Fitting a minibinder to a Paenibacillus protein similar to spore coat protein

The surface covered by this binder is a long, mostly helical face of a Paenibacillus protein annotated as similar to spore coat protein. Patches of leucine, isoleucine and methionine lie along it, interspersed with charged and polar side chains. The binder has 82 residues in three helices and initially meets this face mainly through its first helix.

Target sequence: MNNQLATHEVLEIHELMNSKNTCMNKTASMYNLVSCEQLKALMETDIQNSAQAIADYKNILTRIQQ

Starting binder: MSEKLERLYKSTLMSTLKIEVAAEIAIRVERERGPGAKLSREEVRERVREVLDEMAEEEGLSEELKEEFSEELTDFVFDVLN

This is the structural model for those sequences.
Amino acid sequence: MNNQLATHEVLEIHELMNSKNTCMNKTASMYNLVSCEQLKALMETDIQNSAQAIADYKNILTRIQQ
Amino acid sequence: MSEKLERLYKSTLMSTLKIEVAAEIAIRVERERGPGAKLSREEVRERVREVLDEMAEEEGLSEELKEEFSEELTDFVFDVLN
């Protein structure tokens, strides 16, 4: 029951995935402009975490496509 | 939207905001004052609100979400840049 999504919810997940990809590109473009090493390390971690978030979105979609 | 999906949305938004707001502020401050400038917590709070207002206009953040996130973002940015 909890793995059923309405059509608009599926579209919202796709929008989240697209938004996260856009944010990853924005973070990458800002990376070379930032001098603070602590922030640069966090930006690198954020890109990795974003890839994981996209994988999680795909897992949600996979659970409803059966 | 399911409760699980709503939590995923908010978590994704906060993590994204933390990085983008911090990076934007760092870039602006370095342009204005050079690398290594320190900011008071009050200046960080003001800059966070400024960036959030700009992003809300462009991306549709509600006033409720801005208020909910503002203090956590201020703490994050202050700690990272100082």

All structures and binding changes here come from a computer model's assessment of each variant's interface, not from measurement. Each candidate adds mutations to the running best, which begins as the starting binder.

Q: What follows from serine in place of Thr12 and tyrosine in place of Glu20, both in the binder's first helix?

A: The pair is predicted to improve binding and enters the running best. Position 20 trades a salt bridge with target Lys26 for packing against target Cys23, Lys26 and Met30, plausibly a good bed for a ring. Position 12 switches its hydrogen bonding from target Tyr57 to Lys20. The binder also shifts, and its Glu58 pairs with target Lys26. Neither mutation can be credited alone.

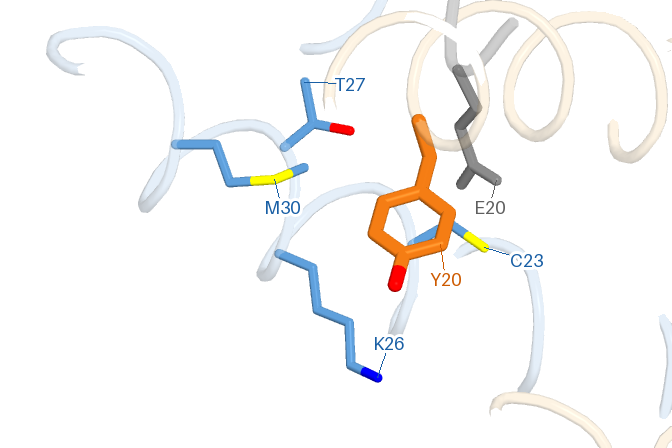
Tyrosine (orange, new) in place of Glu20 (gray, old), with target Cys23, Lys26 and Met30 (blue). In every panel, a dashed line is a polar contact in that particular model; only those that persist from model to model count as bonds in the text.

Q: How about phenylalanine in place of Thr16 in the first helix, with glutamine in place of Leu61 in a loop?

A: Predicted affinity is about the same, so neither is kept. Thr16 hydrogen-bonds to target Lys20, Asp46 and Ser50, whereas the ring rests on target Cys23 and Lys26 in a shifted pose. New packing may offset the lost bonds. Position 61 makes no lasting contact either way.

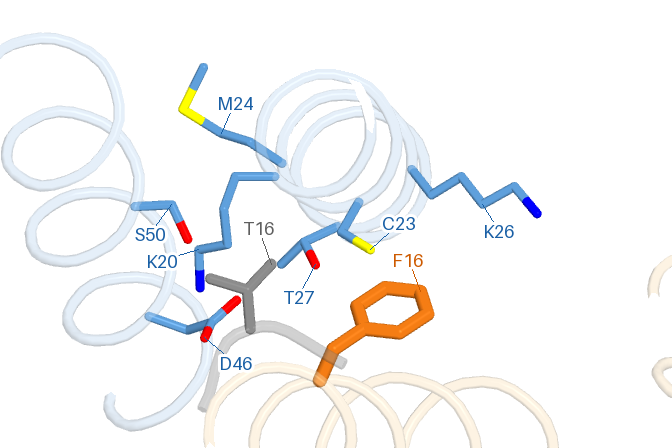
Phenylalanine in place of Thr16, with target Lys20, Cys23, Lys26, Asp46 and Ser50.

Q: What happens with lysine in place of Ala23 and, in the second helix, tryptophan in place of Glu58?

A: Predicted affinity is far lower, and both are discarded. No reliable bound arrangement emerges, so the new contacts are unknown. Lysine may fit poorly where alanine meets target Met30 and Met43, and tryptophan cannot keep the salt bridge to target Lys26.

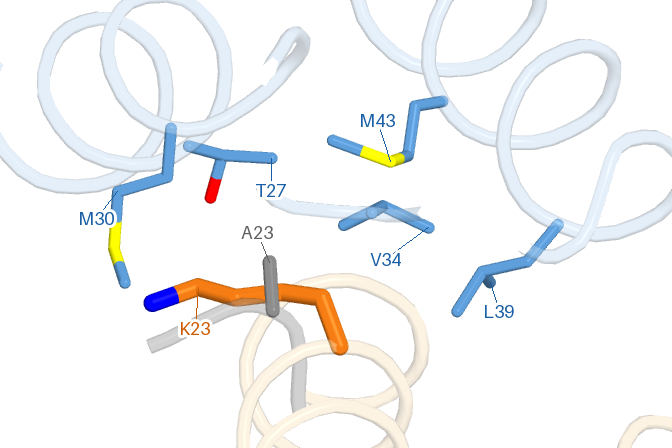
Lysine in place of Ala23, with target Met30 and Met43.

Q: How does the first helix fare with serine in place of Tyr9 and phenylalanine in place of Leu17?

A: These mutations are predicted to weaken binding and are dropped. Tyr9 spans target Ile13, Leu16, Met17 and Tyr57. Serine reaches only Leu16 and Tyr57, and its hydrogen bond to the latter may not repay the lost hydrophobic cover. Position 17 loses a glancing contact with target Cys23.

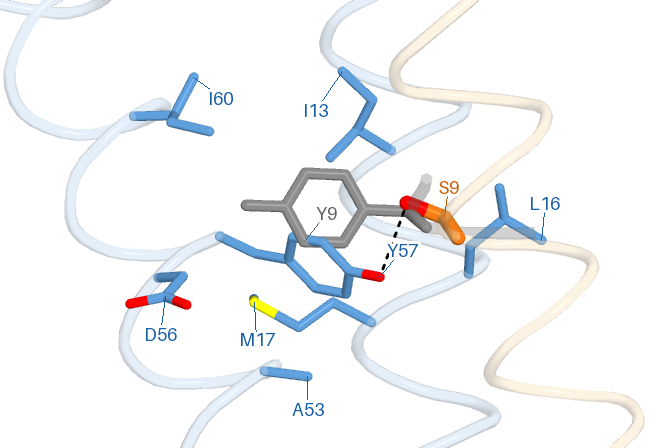
Serine in place of Tyr9, with target Ile13, Leu16, Met17 and Tyr57.

Q: Near the binder's two ends, what do isoleucine in place of Ser2 and methionine in place of Val80 do?

A: They leave predicted affinity essentially unchanged, and the running best stands. Isoleucine swaps a hydrogen bond to target Glu9 for packing, while methionine extends a contact with target Leu39 to Gln38 and Leu42. The effects may be small or may cancel.

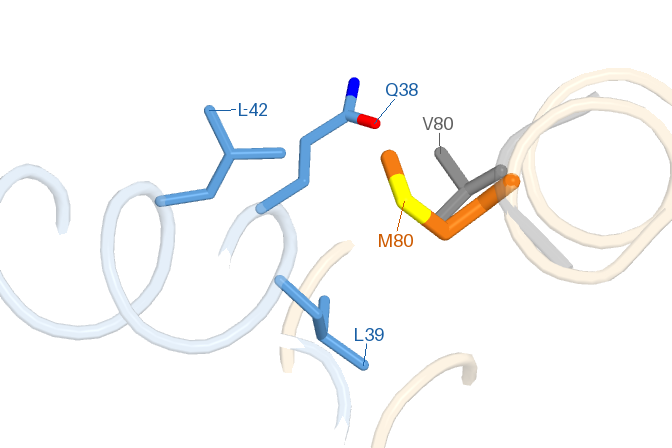
Methionine in place of Val80, with target Gln38, Leu39 and Leu42.

Q: What of threonine in place of Leu13 and lysine in place of Tyr20, midway along the first helix?

A: This combination is predicted to impair binding and is set aside. Leu13 lies against target Ser19 and Lys20, while threonine only grazes the latter. The new lysine gives up tyrosine's packing and brings positive charge near target Lys26. Lost packing and repulsion could both contribute.

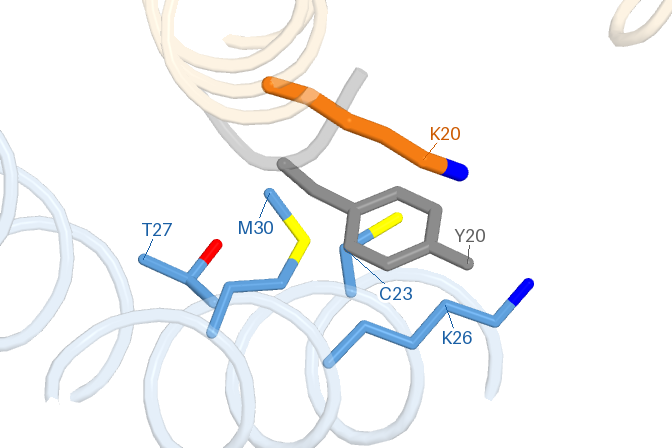
Lysine in place of Tyr20, with target Cys23, Lys26 and Met30.

Q: What comes of serine in place of Thr16?

A: Predicted affinity is higher, and Ser16 joins the running best. It keeps the hydrogen bonds to target Lys20, Asp46 and Ser50 while shedding threonine's packing against target Lys20, Cys23 and Asp46. The hydroxyl may sit more comfortably in this polar cluster without a neighbouring methyl group.

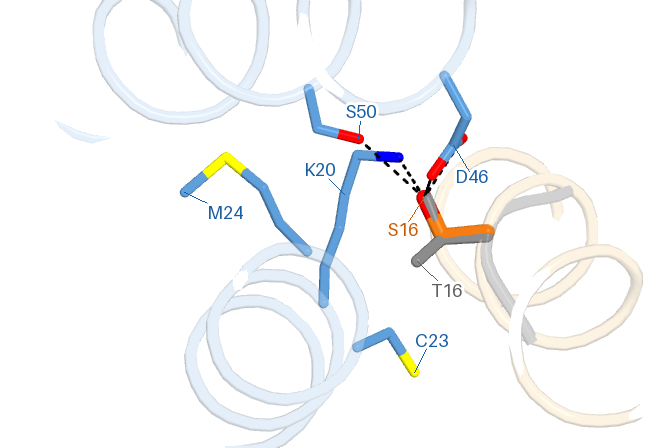
Serine in place of Thr16, with target Lys20, Asp46 and Ser50.

Q: And methionine in place of Tyr9?

A: Predicted binding hardly changes, so tyrosine stays. Methionine covers target Ile13, Leu16 and Tyr57 as the ring does, and also reaches Met17. This patch seems to accept hydrophobic bulk whether aromatic or not.

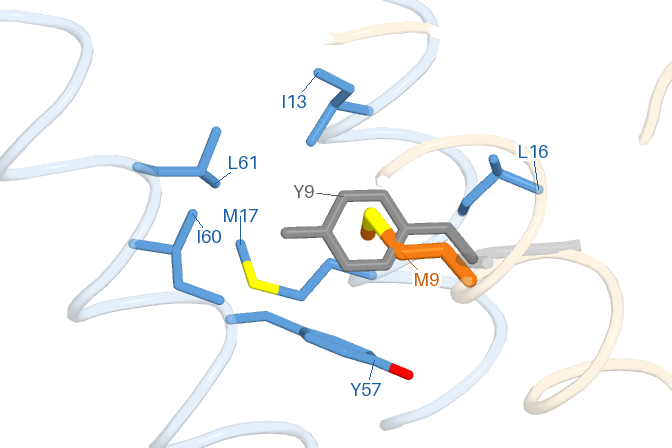
Methionine in place of Tyr9, with target Ile13, Leu16, Met17 and Tyr57.

Q: What results from aspartate in place of Leu13, with valine in place of Glu59 in the loop after the second helix?

A: The pair is predicted to weaken binding greatly and is not kept. Aspartate only brushes target Ser19 and Lys20, where leucine sits firmly, and valine loses glutamate's contact with target Thr22. Stripping water from a charge that gains no salt bridge may be costly, though either mutation could be responsible.

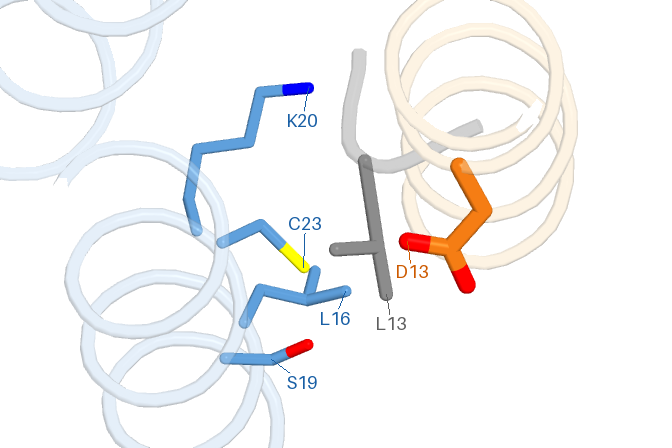
Aspartate in place of Leu13, with target Ser19 and Lys20.

Q: How does leucine in place of Tyr20 compare?

A: Predicted affinity is lower, and the running best retains tyrosine. Both side chains touch target Cys23, Lys26 and Met30, so those contacts do not explain the difference. Binder Tyr9, Lys10 and Ser12 each lose some packing, suggesting that the broad ring helps seat the whole helix.

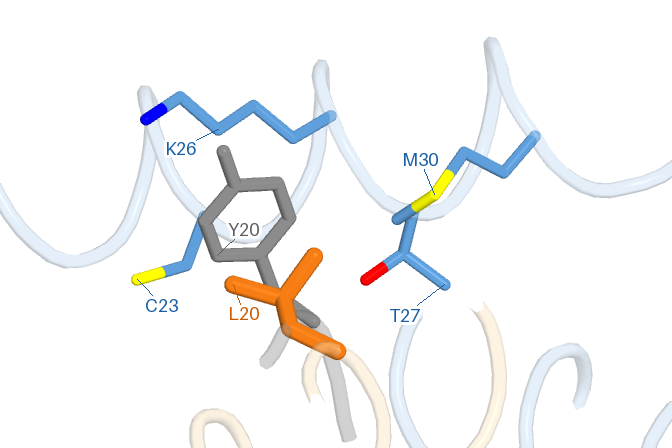
Leucine in place of Tyr20, with target Cys23, Lys26 and Met30.

Q: What does isoleucine in place of Ser16 do?

A: It is predicted to impair binding severely, so serine remains. The hydrogen bonds to target Lys20, Asp46 and Ser50 give way to packing against target Ser19, Lys20 and Cys23. The binder moves and loses contacts near its amino terminus. Unlike the earlier phenylalanine candidate, this one apparently finds too little compensation.

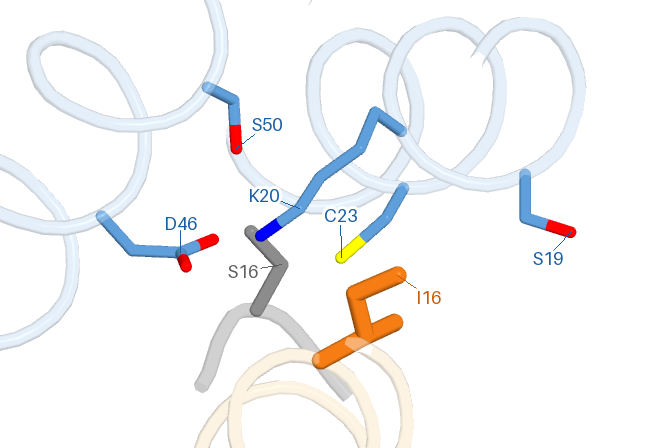
Isoleucine in place of Ser16, with target Ser19, Lys20, Cys23, Asp46 and Ser50.

Q: What about tryptophan in place of Leu13 with glutamate in place of Ser16?

A: Predicted affinity is much lower, and neither goes forward. Glutamate forms a salt bridge with target Lys20 but loses the bonds to target Asp46 and Ser50, and tryptophan finds no stable partner as the pose changes. One charge pair seems unable to replace serine's network and leucine's packing.

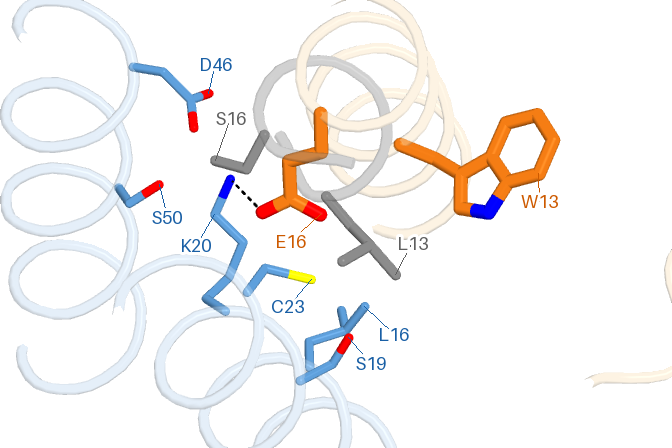
Tryptophan in place of Leu13 and glutamate in place of Ser16, with target Ser19, Lys20, Asp46 and Ser50.

Q: How does a candidate fare with lysine in place of Ser16 and, two turns along, tyrosine in place of Glu24?

A: These mutations are predicted to weaken binding sharply and are discarded. In the displaced binder, lysine touches only target Cys23, and tyrosine scarcely reaches target Met30, which glutamate lies against. Losing serine's hydrogen bonds without compensation is a likely contributor.

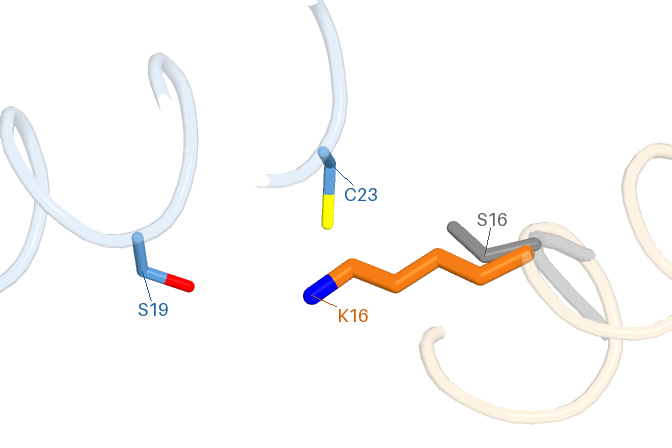
Lysine in place of Ser16, with the old binder overlaid on the new pose beside target Ser19 and Cys23.

Q: What follows from serine in place of Glu6 in the first helix and valine in place of Phe76 in the third?

A: Together they are predicted to strengthen binding, and both enter the running best. Glu6 holds a negative charge close to target Glu12, whereas serine hydrogen-bonds to it. Position 76 loses only a faint contact with target Leu42, and binder Gly60 and Ser62 gain hydrogen bonds to target Ser19 and Glu15, respectively. Relief of repulsion is a plausible cause, although neither mutation is tested alone.

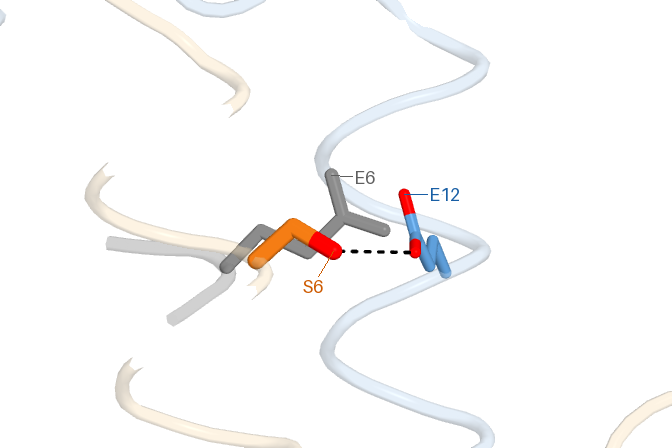
Serine in place of Glu6, with target Glu12.

Q: What happens with alanine in place of Ser11 in the first helix and serine in place of Glu59?

A: Predicted affinity is far lower, so the running best stands. Position 11 has no consistent target contact before or after. Ser59 gains one with target Thr22, while binder Met55 changes partners and binder Gly60 loses its backbone bond to target Ser19. These modest rearrangements do not explain so large a drop.

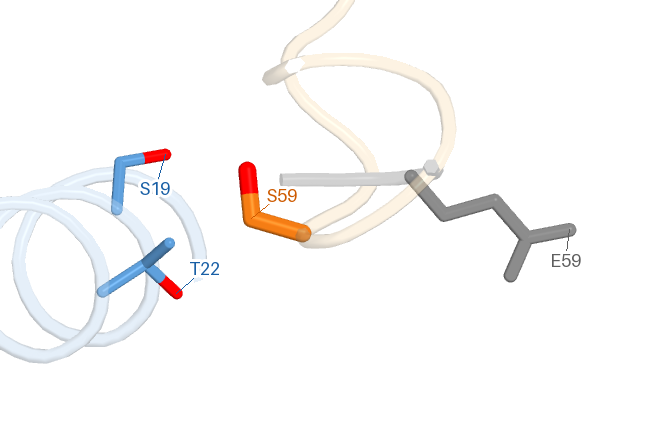
Serine in place of Glu59, with target Ser19 and Thr22.

Q: How do methionine in place of Tyr9 and leucine in place of Tyr20 behave together?

A: They are predicted to impair binding, and both tyrosines stay. Methionine keeps the contacts with target Ile13, Leu16, Met17 and Tyr57, while leucine keeps target Lys26 and Met30 and adds Cys23. The contacts reveal little, but the earlier single mutations point to leucine as the likelier cause.

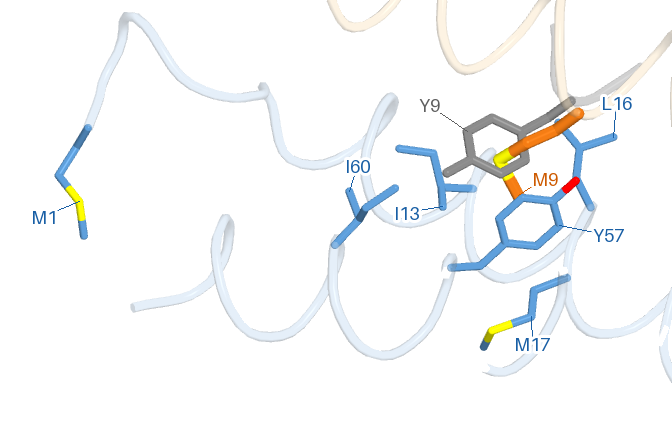
Methionine in place of Tyr9, with target Ile13, Leu16, Met17 and Tyr57.

Q: What comes of arginine in place of Leu65 in the third helix?

A: Predicted affinity stays about level, and the mutation is not adopted. Arginine preserves leucine's packing against target Glu15 and Leu16 and adds salt bridges to target Glu12 and Glu15. Such bridges may only repay the cost of displacing water and ordering a flexible side chain.

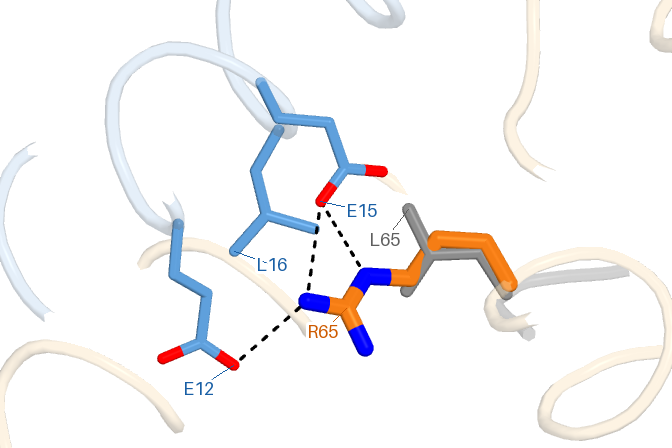
Arginine in place of Leu65, with target Glu12, Glu15 and Leu16.

The best design overall carries Ser6, Ser12, Ser16, Tyr20 and Val76. Its predicted affinity is far higher than the starting binder's, and its interface is modelled with confidence.

Final binder: MSEKLSRLYKSSLMSSLKIYVAAEIAIRVERERGPGAKLSREEVRERVREVLDEMAEEEGLSEELKEEFSEELTDVVFDVLN

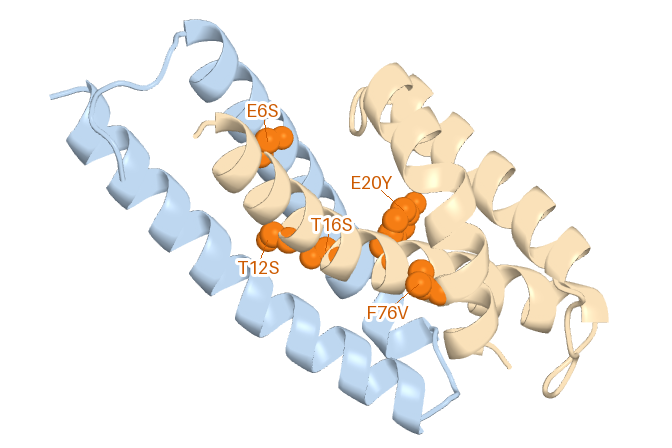
The final complex, with the target pale blue, the binder pale orange and side chains that differ from the start as orange spheres.

The predictions favor a binder whose first helix carries most of the interface. Position 16 does best with serine, whose small hydroxyl-bearing side chain bonds to target Lys20, Asp46 and Ser50. On either side, position 9 suits a large hydrophobic residue, tyrosine or methionine, and position 20 prefers tyrosine over target Lys26 and Met30. Paired mutations suggest, less firmly, neutral serines at 6 and 12, leucine at 13, alanine at 23, and keeping binder Glu58 and Glu59.

The same predictions argue against isoleucine at 16 and leucine at 20. With the caution due to paired changes, they also discourage charged residues at 13, 16 or 23, a small side chain at 9, and like charges beside target Glu12 or Lys26. Extra contacts from the third helix bring no clear predicted gain.